# Side-chain swaps in a nanobody against an Enterobacter fimbrial protein

The target was a fimbrial protein from Enterobacter.

Target sequence: MIIITPLFSFFASASSSHHLTGGDIHFYGSVVNAPCAIEAQSLHQSVMMDQVRAADFPSRGSWAAPKTFWIKLDNCSNTLFQFASVAFTGSIDANDPQVYKAGFGADSAKGMGIGIFDDKGNLIIPDSVPFSLYPVLDRKSVLYFTAKYRSVSENVVAGDASAAVNFSVIYQ

Starting nanobody, numbered sequentially rather than by an antibody scheme: EVQLVESGGGLVQAGGSLRLSCAASGSTSSTLSMGWYRQAPGKQRVVVASINKAGVIKYSNSVKGRFTISRDNAKNTVYLQMNSLKPEDTAVYYCWLFRSLPLYYWGQGTQVTVSS

Here is the predicted structure of the unmutated complex.
């Protein structure tokens, strides 16, 4: 009863004789002297702003809808660097250079921008090194910020109001 | 590569004035802001004045009303006019330049000494 039988094997064996192809893996990086690593969730975070009404802006320059967010620093060593500051950069509002442009496209909100405040309530000017310092704690540090909407015109028009902002951590 | 050269420091009596200059050279086309920080003996560096690409100026509370930052874009030079100087303004003053990622730069510093 030996017919048991090699019939099952031939399907599998035929494809294994082909030559395999390979590819390249490229590694890109640098060695830097940084006291901390930025936590992965902070590298590309999204901050959901609270909904805001045009009536929440009684005059040009009014602030509304405060939303706390943070940047976490991991694997910190505070022997050489005891403080950090965070510079923010992005598309600046055309009418108010103290805030980021909010809303892109035809259906976006008009007449508002987004400003970022440090943990002491100071406005962080876009594209600038800020004056305030955060202490760097050993191992982990959490840097708190507040985002707010600001009216930049007399007439605020409802719509989507998002901004994209980059950050850089500066140690000292 | 960016190089910054500060000048204009020196010894001055309290109530006097000095004007610092900082000339930037090299790859400056992507500059976002420039400014000044100072470091007094035994203290950490603190930013005292900044001016960004859009012309927004900010001062620390300790120098507001006494110091004026200005910029000459044609010369890639930033100035710090320091009036009503006090002994607590004694420090090494450094120019800094912040450019689009990844780096910022600072110079060698210029000593300012205010005698009482």
């Amino acid at each position: 009863m030996i017919i048991i039988t090699p019939l099952f094997s031939f399907f599998a064996s035929a494809s294994s004789s082909h030559h395999l192809t390979g590819g390249d893996i490229h590694f890109y990086g640098s060695v830097v002297n940084a006291p901390c690593a930025i936590e992965a969730q902070s590298l590309h975070q999204s901050v959901m702003m609270d909904q805001v009404r045009a009536a929440d802006f009684p005059s040009r320059g009014s602030w509304a809808a405060p939303k706390t967010f943070w940047i976490k620093l991991d694997n910190c060593s505070n022997t050489l660097f005891q403080f950090a500051s965070v510079a923010f950069t992005g598309s600046i509002d055309a009418n108010d250079p103290q805030v980021y442009k909010a809303g892109f496209g035809a259906d976006s909100a008009k007449g508002m921008g987004i400003g970022i405040f440090d943990d002491k309530g100071n406005l962080i000017i876009p594209d600038s090194v800020p004056f305030s310092l955060y202490p760097v704690l050993d191992r982990k540090s959490v840097l708190y910020f507040t985002a707010k909407y600001r009216s930049v015109s007399e007439n605020v028009v409802a719509g989507d109001a998002s901004a994209a902002v980059n950050f850089s951590v500066i140690y000292q | 590569e960016v190089q910054l050269v500060e000048s204009g420091g020196g010894l001055v009596q309290a109530g006097g004035s000095l004007r610092l200059s900082c000339a930037a050279s090299g790859s400056t086309s992507s500059t976002l802001s420039m400014g000044w920080y100072r470091q007094a003996p035994g203290k950490q560096r603190v930013v005292v004045a900044s001016i960004n690409k859009a012309g927004v100026i900010k001062y620390s509370n300790s120098v507001k009303g006494r110091f004026t930052i200005s910029r000459d874009n044609a010369k890639n030079t930033v100035y710090l006019q320091m009036n009503s100087l006090k002994p607590e303004d004694t420090a090494v003053y450094y120019c800094w330049l912040f450019r689009s990622l990844p780096l910022y730069y600072w110079g060698q510093g210029t000593q300012v000494t205010v005698s009482s």

All structures and binding outcomes here were predicted by computation, and none was measured.

## Around CDR2 and CDR1

Step 1 made three swaps in the starting nanobody, which served as the template: N to V at position 52 and K to W at position 58 in CDR2, and F to Y at position 98 in CDR3. If tested, this variant should come out far behind the template. Binder N52 and K58 had hydrogen-bonded to the target backbone at P126 and L123, while binder F98 had packed against target A87, T89, D127 and V129. The variant found no reliable pose, and no single swap could be blamed.

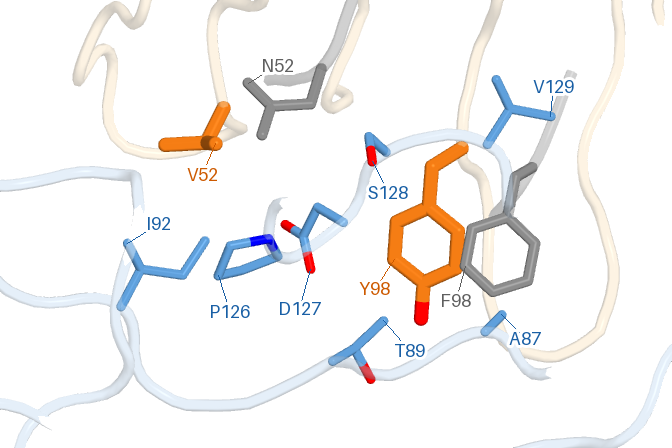
The swaps at binder positions 52 and 98 near target T89, P126 and D127, with old side chains in gray, new ones in orange and target residues in blue. The close-ups each come from a single predicted structure, whose polar contacts are dashed; a bond that most other predictions lack is treated as absent in the text.

Step 2 changed K to N at position 58 alone. Computationally, this binder bound unfavorably compared with the template. Asparagine still touched target F131 but lost lysine's hydrogen bond to the backbone of target L123, probably because it was too short to reach.

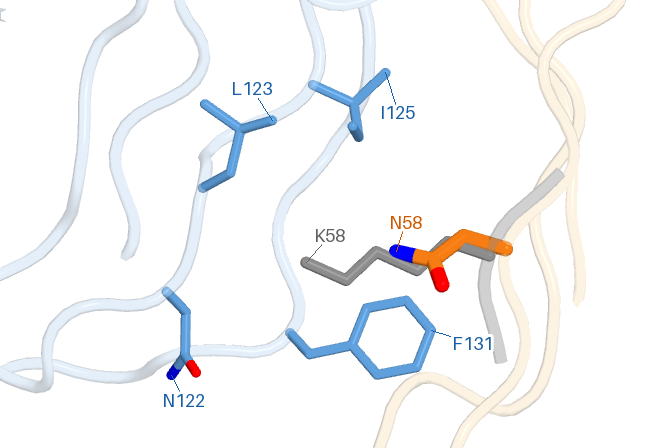
K to N at binder position 58, beside target L123, I125 and F131.

Step 3 swapped V to D at position 56 in CDR2, and predicted binding deteriorated sharply. Valine had rested against target P97 and I125, whereas the aspartate variant could not be placed with confidence. A carboxylate pressed against nonpolar side chains gives up water without gaining a partner, which was the likely cost here.

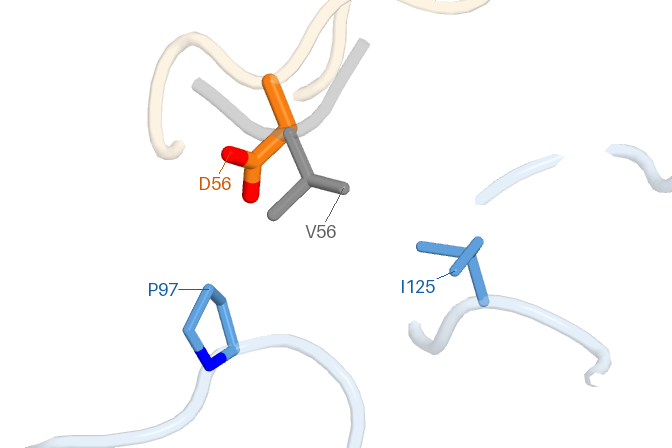
V to D at binder position 56, beside target P97 and I125.

Step 4, S to L at position 33 in CDR1, gave a variant expected to fall far behind the template. Serine had hydrogen-bonded to the backbone of target D127 and sat against target S128. No dependable pose emerged with leucine, which lacks the hydroxyl and may have been too bulky for so close an approach.

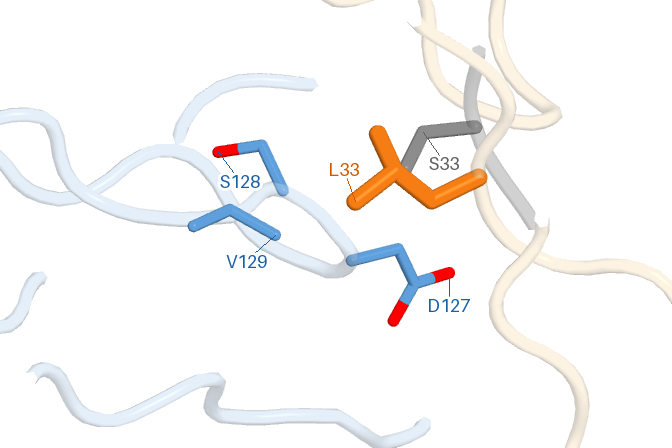
S to L at binder position 33, beside target D127, S128 and V129.

Step 5 changed L to N at position 32 in CDR1, and modelled binding compared unfavorably with the template's. Asparagine touched target D127 as leucine had, but binder F98 lost its contact with that residue. Binder K53 gained a salt bridge to it, evidently without making up the difference. Leucine may have helped to seat the neighboring CDR3.

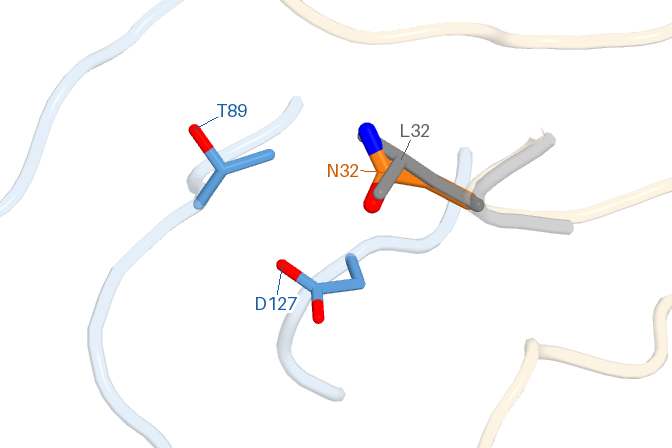
L to N at binder position 32, near target T89 and D127.

## CDR2 and CDR3

Step 6 swapped A to R at position 54 in CDR2, and predicted binding improved. Alanine had only grazed target P97. Arginine packed against target I92 and P97 and hydrogen-bonded to the backbone of target D93 and A94. Its long hydrocarbon stem and its tip, rich in hydrogen-bond donors, apparently suited a loop offering both nonpolar surface and backbone carbonyls. This design became the template.

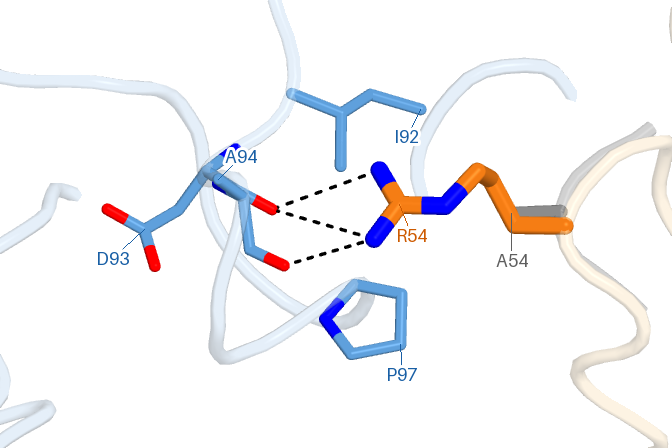
A to R at binder position 54, beside target I92, D93, A94 and P97.

Step 7 combined R to K at position 54, K to M at position 58 and F to R at position 98. In a test, this variant should trail the template by a wide margin. It yielded no trustworthy pose. The swaps reduced the hydrogen-bonding capacity facing target D93 and A94, removed the amine that had bonded to target L123, and put a charge where a ring had covered target A87 and V129. Any of these could have contributed.

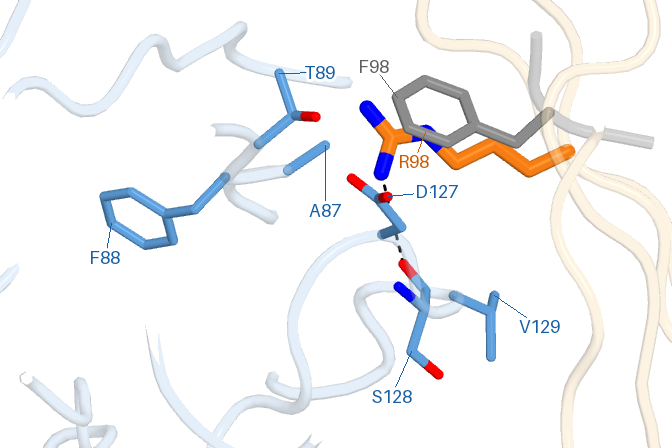
F to R at binder position 98, near target A87, T89, D127 and V129.

Step 8 changed Y to L at position 104 in CDR3. Computationally, this binder bound much more favorably than the template, and replaced it. Leucine packed against target V129 and I170, just as tyrosine had in the outgoing template, while binder Q44 in the framework gained a hydrogen bond to target Q172. A smaller aliphatic side chain may have fitted this nonpolar pair better and let the framework settle, although the contacts only partly explained so large a gain.

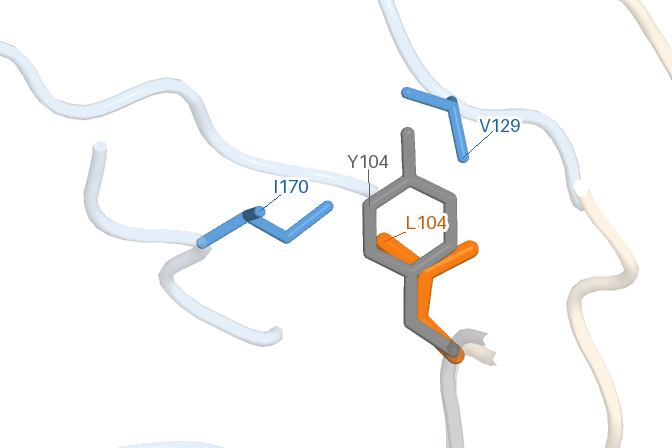
Y to L at binder position 104, beside target V129 and I170.

## CDR1 and the interface rim

Step 9 swapped S to G at position 30 in CDR1, and predicted binding remained about the same. Neither residue made lasting contact with the target, so the lost hydroxyl probably mattered little. The template kept its serine.

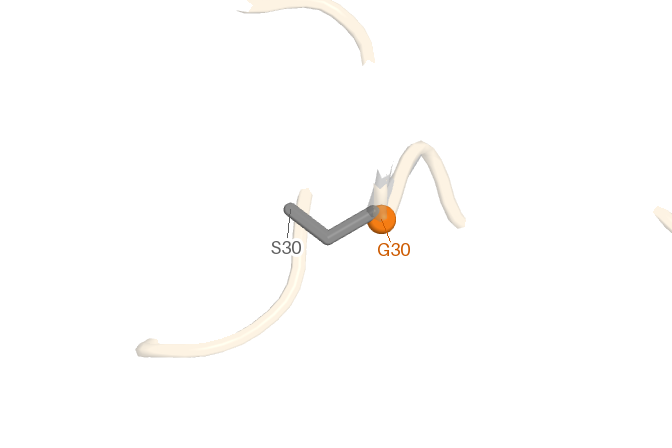
S to G at binder position 30, with no target residue close enough to be drawn.

Step 10, L to I at position 32, was predicted to finish far behind the template. Isoleucine still touched target D127, but binder F98 lost contact with target D127 and S128. Isoleucine has leucine's atoms but branches nearer the backbone, so shape appeared to matter here beyond hydrophobicity.

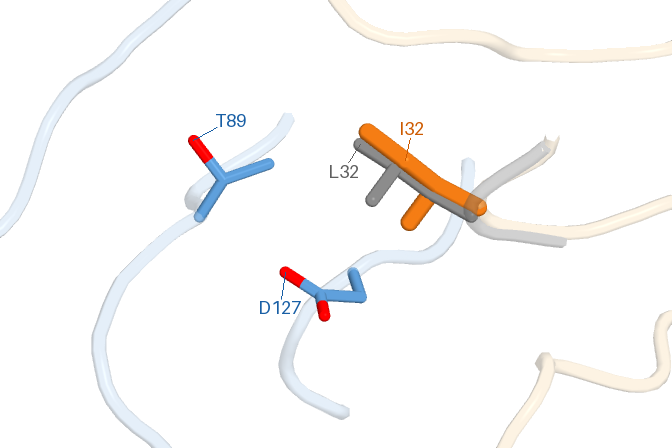
L to I at binder position 32, near target T89 and D127.

Step 11 made three swaps: K to S at position 53 in CDR2, and R to D at position 99 and L to K at position 101 in CDR3. Modelled binding compared favorably with the template's, and all three were carried forward. In the outgoing template, binder K53 had formed a salt bridge with target D127, while serine made no steady contact. Positions 99 and 101 had no persistent target partner before or after. The contacts therefore did not explain the gain, and no individual swap could be credited.

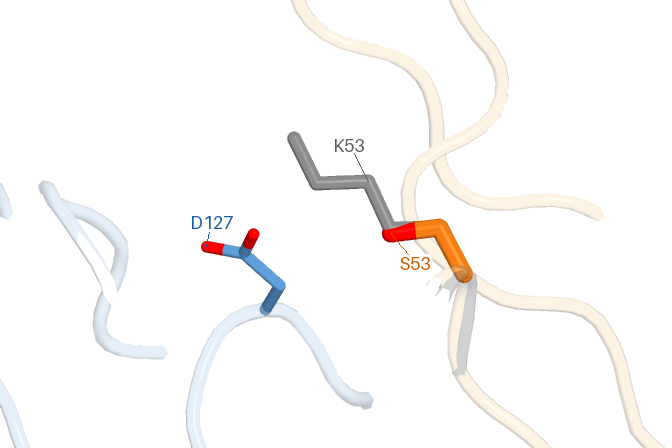
K to S at binder position 53, near target D127.

Step 12 changed L to H at position 32, and predicted binding declined. Histidine did not maintain leucine's contact with target D127. Binder S50 also lost a hydrogen bond to target S128, and binder L104 left target V129. New packing of binder N52 on target I125 and binder P102 on target S168 seemingly did not compensate. As with asparagine and isoleucine, the effects spread beyond position 32, suggesting that leucine supported the surrounding fit.

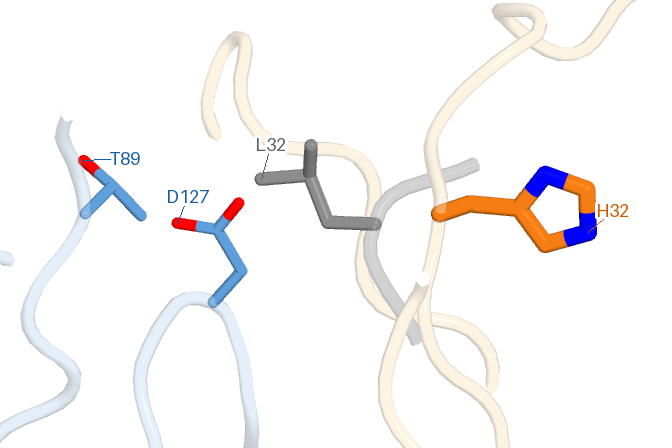
L to H at binder position 32, near target T89 and D127.

## Across the target's 123–131 loop

Step 13 combined S to R at position 33, S to I at position 50 in CDR2 and W to F at position 96 in CDR3. If tested, this design should rank far below the template. Arginine traded serine's backbone hydrogen bond for a salt bridge with target D127. Isoleucine packed on target I125 and F131 but gave up the hydrogen bond to target S128, and phenylalanine kept tryptophan's contact with target V129. The pose shifted, with binder L32, Q44 and L104 losing their links to target D127, Q172 and V129, respectively. The new contacts may have come at the expense of the overall fit.

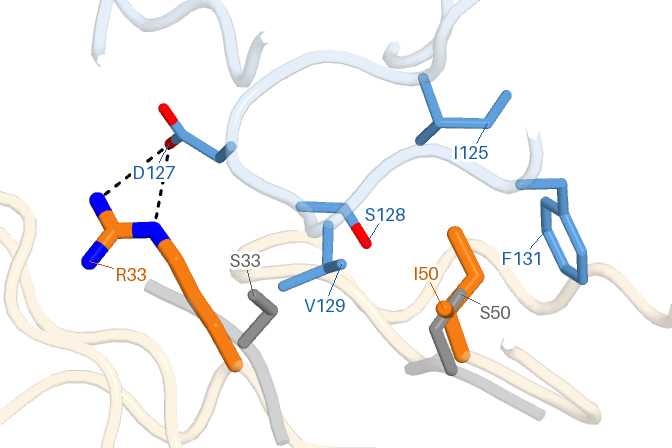
S to R at binder position 33 and S to I at position 50, near target I125, D127, S128 and F131.

Step 14 joined L to I at position 32, S to I at position 50 and F to W at position 98. Computationally, this binder bound far less favorably than the template. I32 still touched target D127, but I50 only brushed target S128 and F131, which serine had engaged. Tryptophan kept most of phenylalanine's partners but lost target V129. Hydrogen bonds from binder Q44 to target Q172 and from binder R54 to target D93 also disappeared. Isoleucine at position 32 had already fared poorly alone, so the other swaps could not be judged separately.

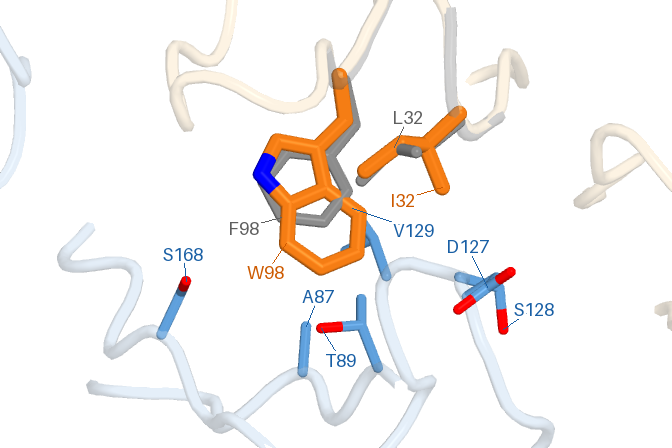
L to I at binder position 32 and F to W at position 98, near target T89, D127 and V129, with the old binder laid onto the new pose.

Step 15 tried S to R at position 33 by itself, and predicted binding fell steeply. Serine's hydrogen bond to the target D127 backbone and its packing on target S128 gave way to a model with no credible pose. Leucine had done likewise, suggesting that the site had little room for a large side chain, even one whose charge complemented target D127.

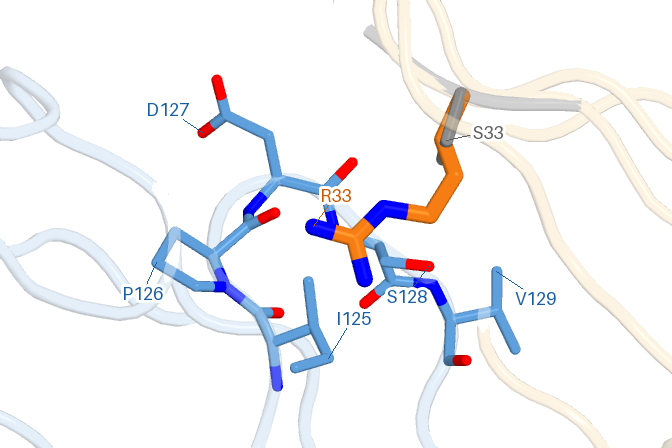
S to R at binder position 33, near target D127 and S128, with the variant laid onto the earlier design's pose.

Step 16 changed R to A at position 54, F to L at position 98 and L to H at position 104. This variant was expected to come out well behind the template. Alanine surrendered arginine's hydrogen bonds and merely skimmed target I92 and P97, reversing step 6. Leucine no longer reached target S128 or V129. Histidine kept target I170 and hydrogen-bonded to target S168, but lost target V129. Despite new packing elsewhere, binder S33 and Q44 lost their hydrogen bonds to the target, so the cost may have had several sources.

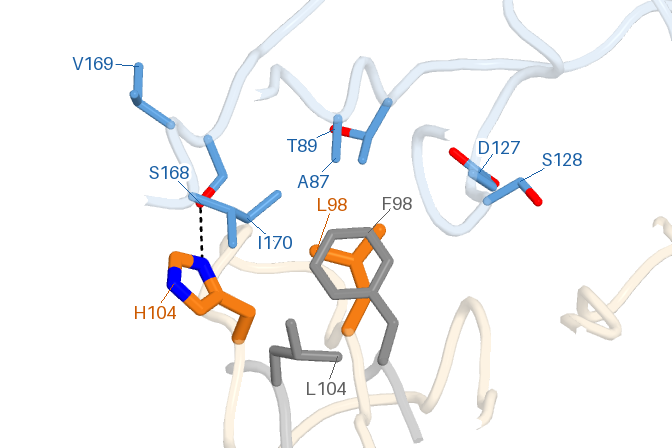
F to L at binder position 98 and L to H at position 104, near target T89, D127, S168 and I170.

Step 17 combined S to D at position 33, K to R at position 58 and Y to I at position 59 in CDR2. Modelled binding compared very unfavorably with the template's. Aspartate and arginine hydrogen-bonded to the backbone of target V129, rather than to target D127 and L123 as their predecessors had. Position 59 scarcely touched target F131 in either form. Binder N52 gained a hydrogen bond to target S128, while binder S50 and Q44 lost theirs to target S128 and Q172. The rearranged network appeared to be a poor substitute.

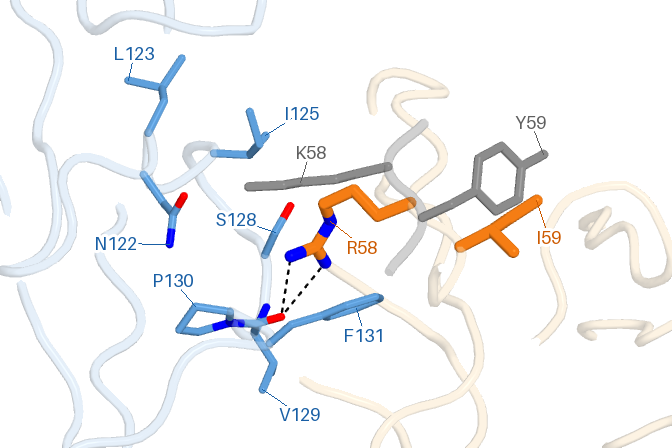
K to R at binder position 58 and Y to I at position 59, near target L123, V129 and F131.

Step 18 swapped K to P at position 58, F to Y at position 98 and P to V at position 102 in CDR3, and predicted binding deteriorated greatly. Proline still packed on target I125 and F131 but could not supply lysine's hydrogen bond to target L123. Tyrosine lost contact with target T89 and S128, and position 102 remained at the fringe of target S168. Binder Q44, S50 and L104 also lost contacts. The missing lysine bond echoed step 2, though the swaps' separate effects were unresolved.

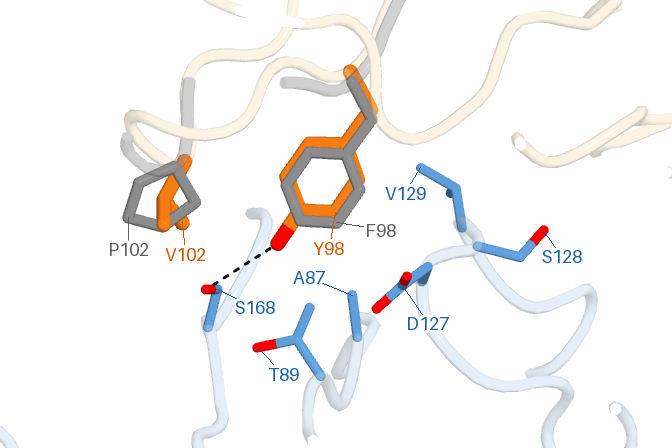
F to Y at binder position 98 and P to V at position 102, near target T89, D127, V129 and S168.

## The assembled interface

The best design came from step 11 and carried S53, R54, D99, K101 and L104. Its interface was modelled with confidence, and it was predicted to bind far better than the starting nanobody.

Final sequence: EVQLVESGGGLVQAGGSLRLSCAASGSTSSTLSMGWYRQAPGKQRVVVASINSRGVIKYSNSVKGRFTISRDNAKNTVYLQMNSLKPEDTAVYYCWLFDSKPLLYWGQGTQVTVSS

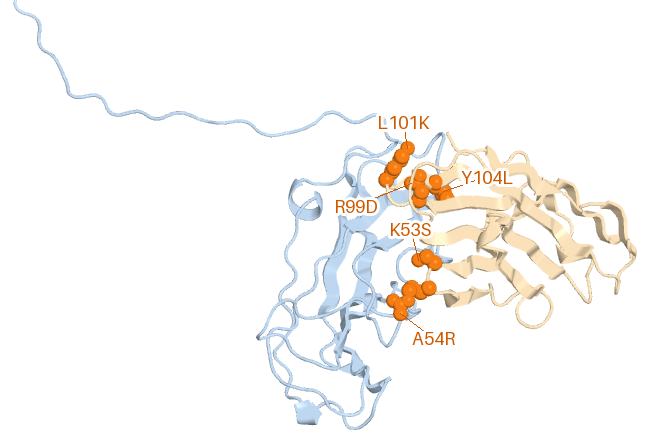
The whole final complex, with the target in pale blue, the binder in pale orange and the side chains that differ from the start as orange spheres.

The predictions favored a binder fitted closely along the target's 123–131 loop, with hydrogen bonds to its backbone. That meant a small serine at binder position 33 for target D127, a long lysine at 58 for target L123, and leucine at 32 beside target D127. Binder N52 and S50 added hydrogen bonds to target P126 and S128, though neither was varied alone.

On nonpolar surfaces, the predictions favored valine at binder position 56 against target P97 and I125, and leucine over tyrosine at 104 against target V129 and I170. Binder F98 spanned target A87, T89 and D127 through V129, with binder W96 also on V129; both were replaced only in combinations, all predicted to bind far worse. At the edges, arginine at binder position 54 was favored for the target's 92–97 loop, and a hydrogen bond from binder Q44 to target Q172 accompanied the strongest designs.

The predictions argued against bulk at binder position 33, a negative charge at 56, a shortened side chain at 58, and even a close relative of leucine at 32. They also gave no reason to chase a salt bridge with target D127, since the best design did without one.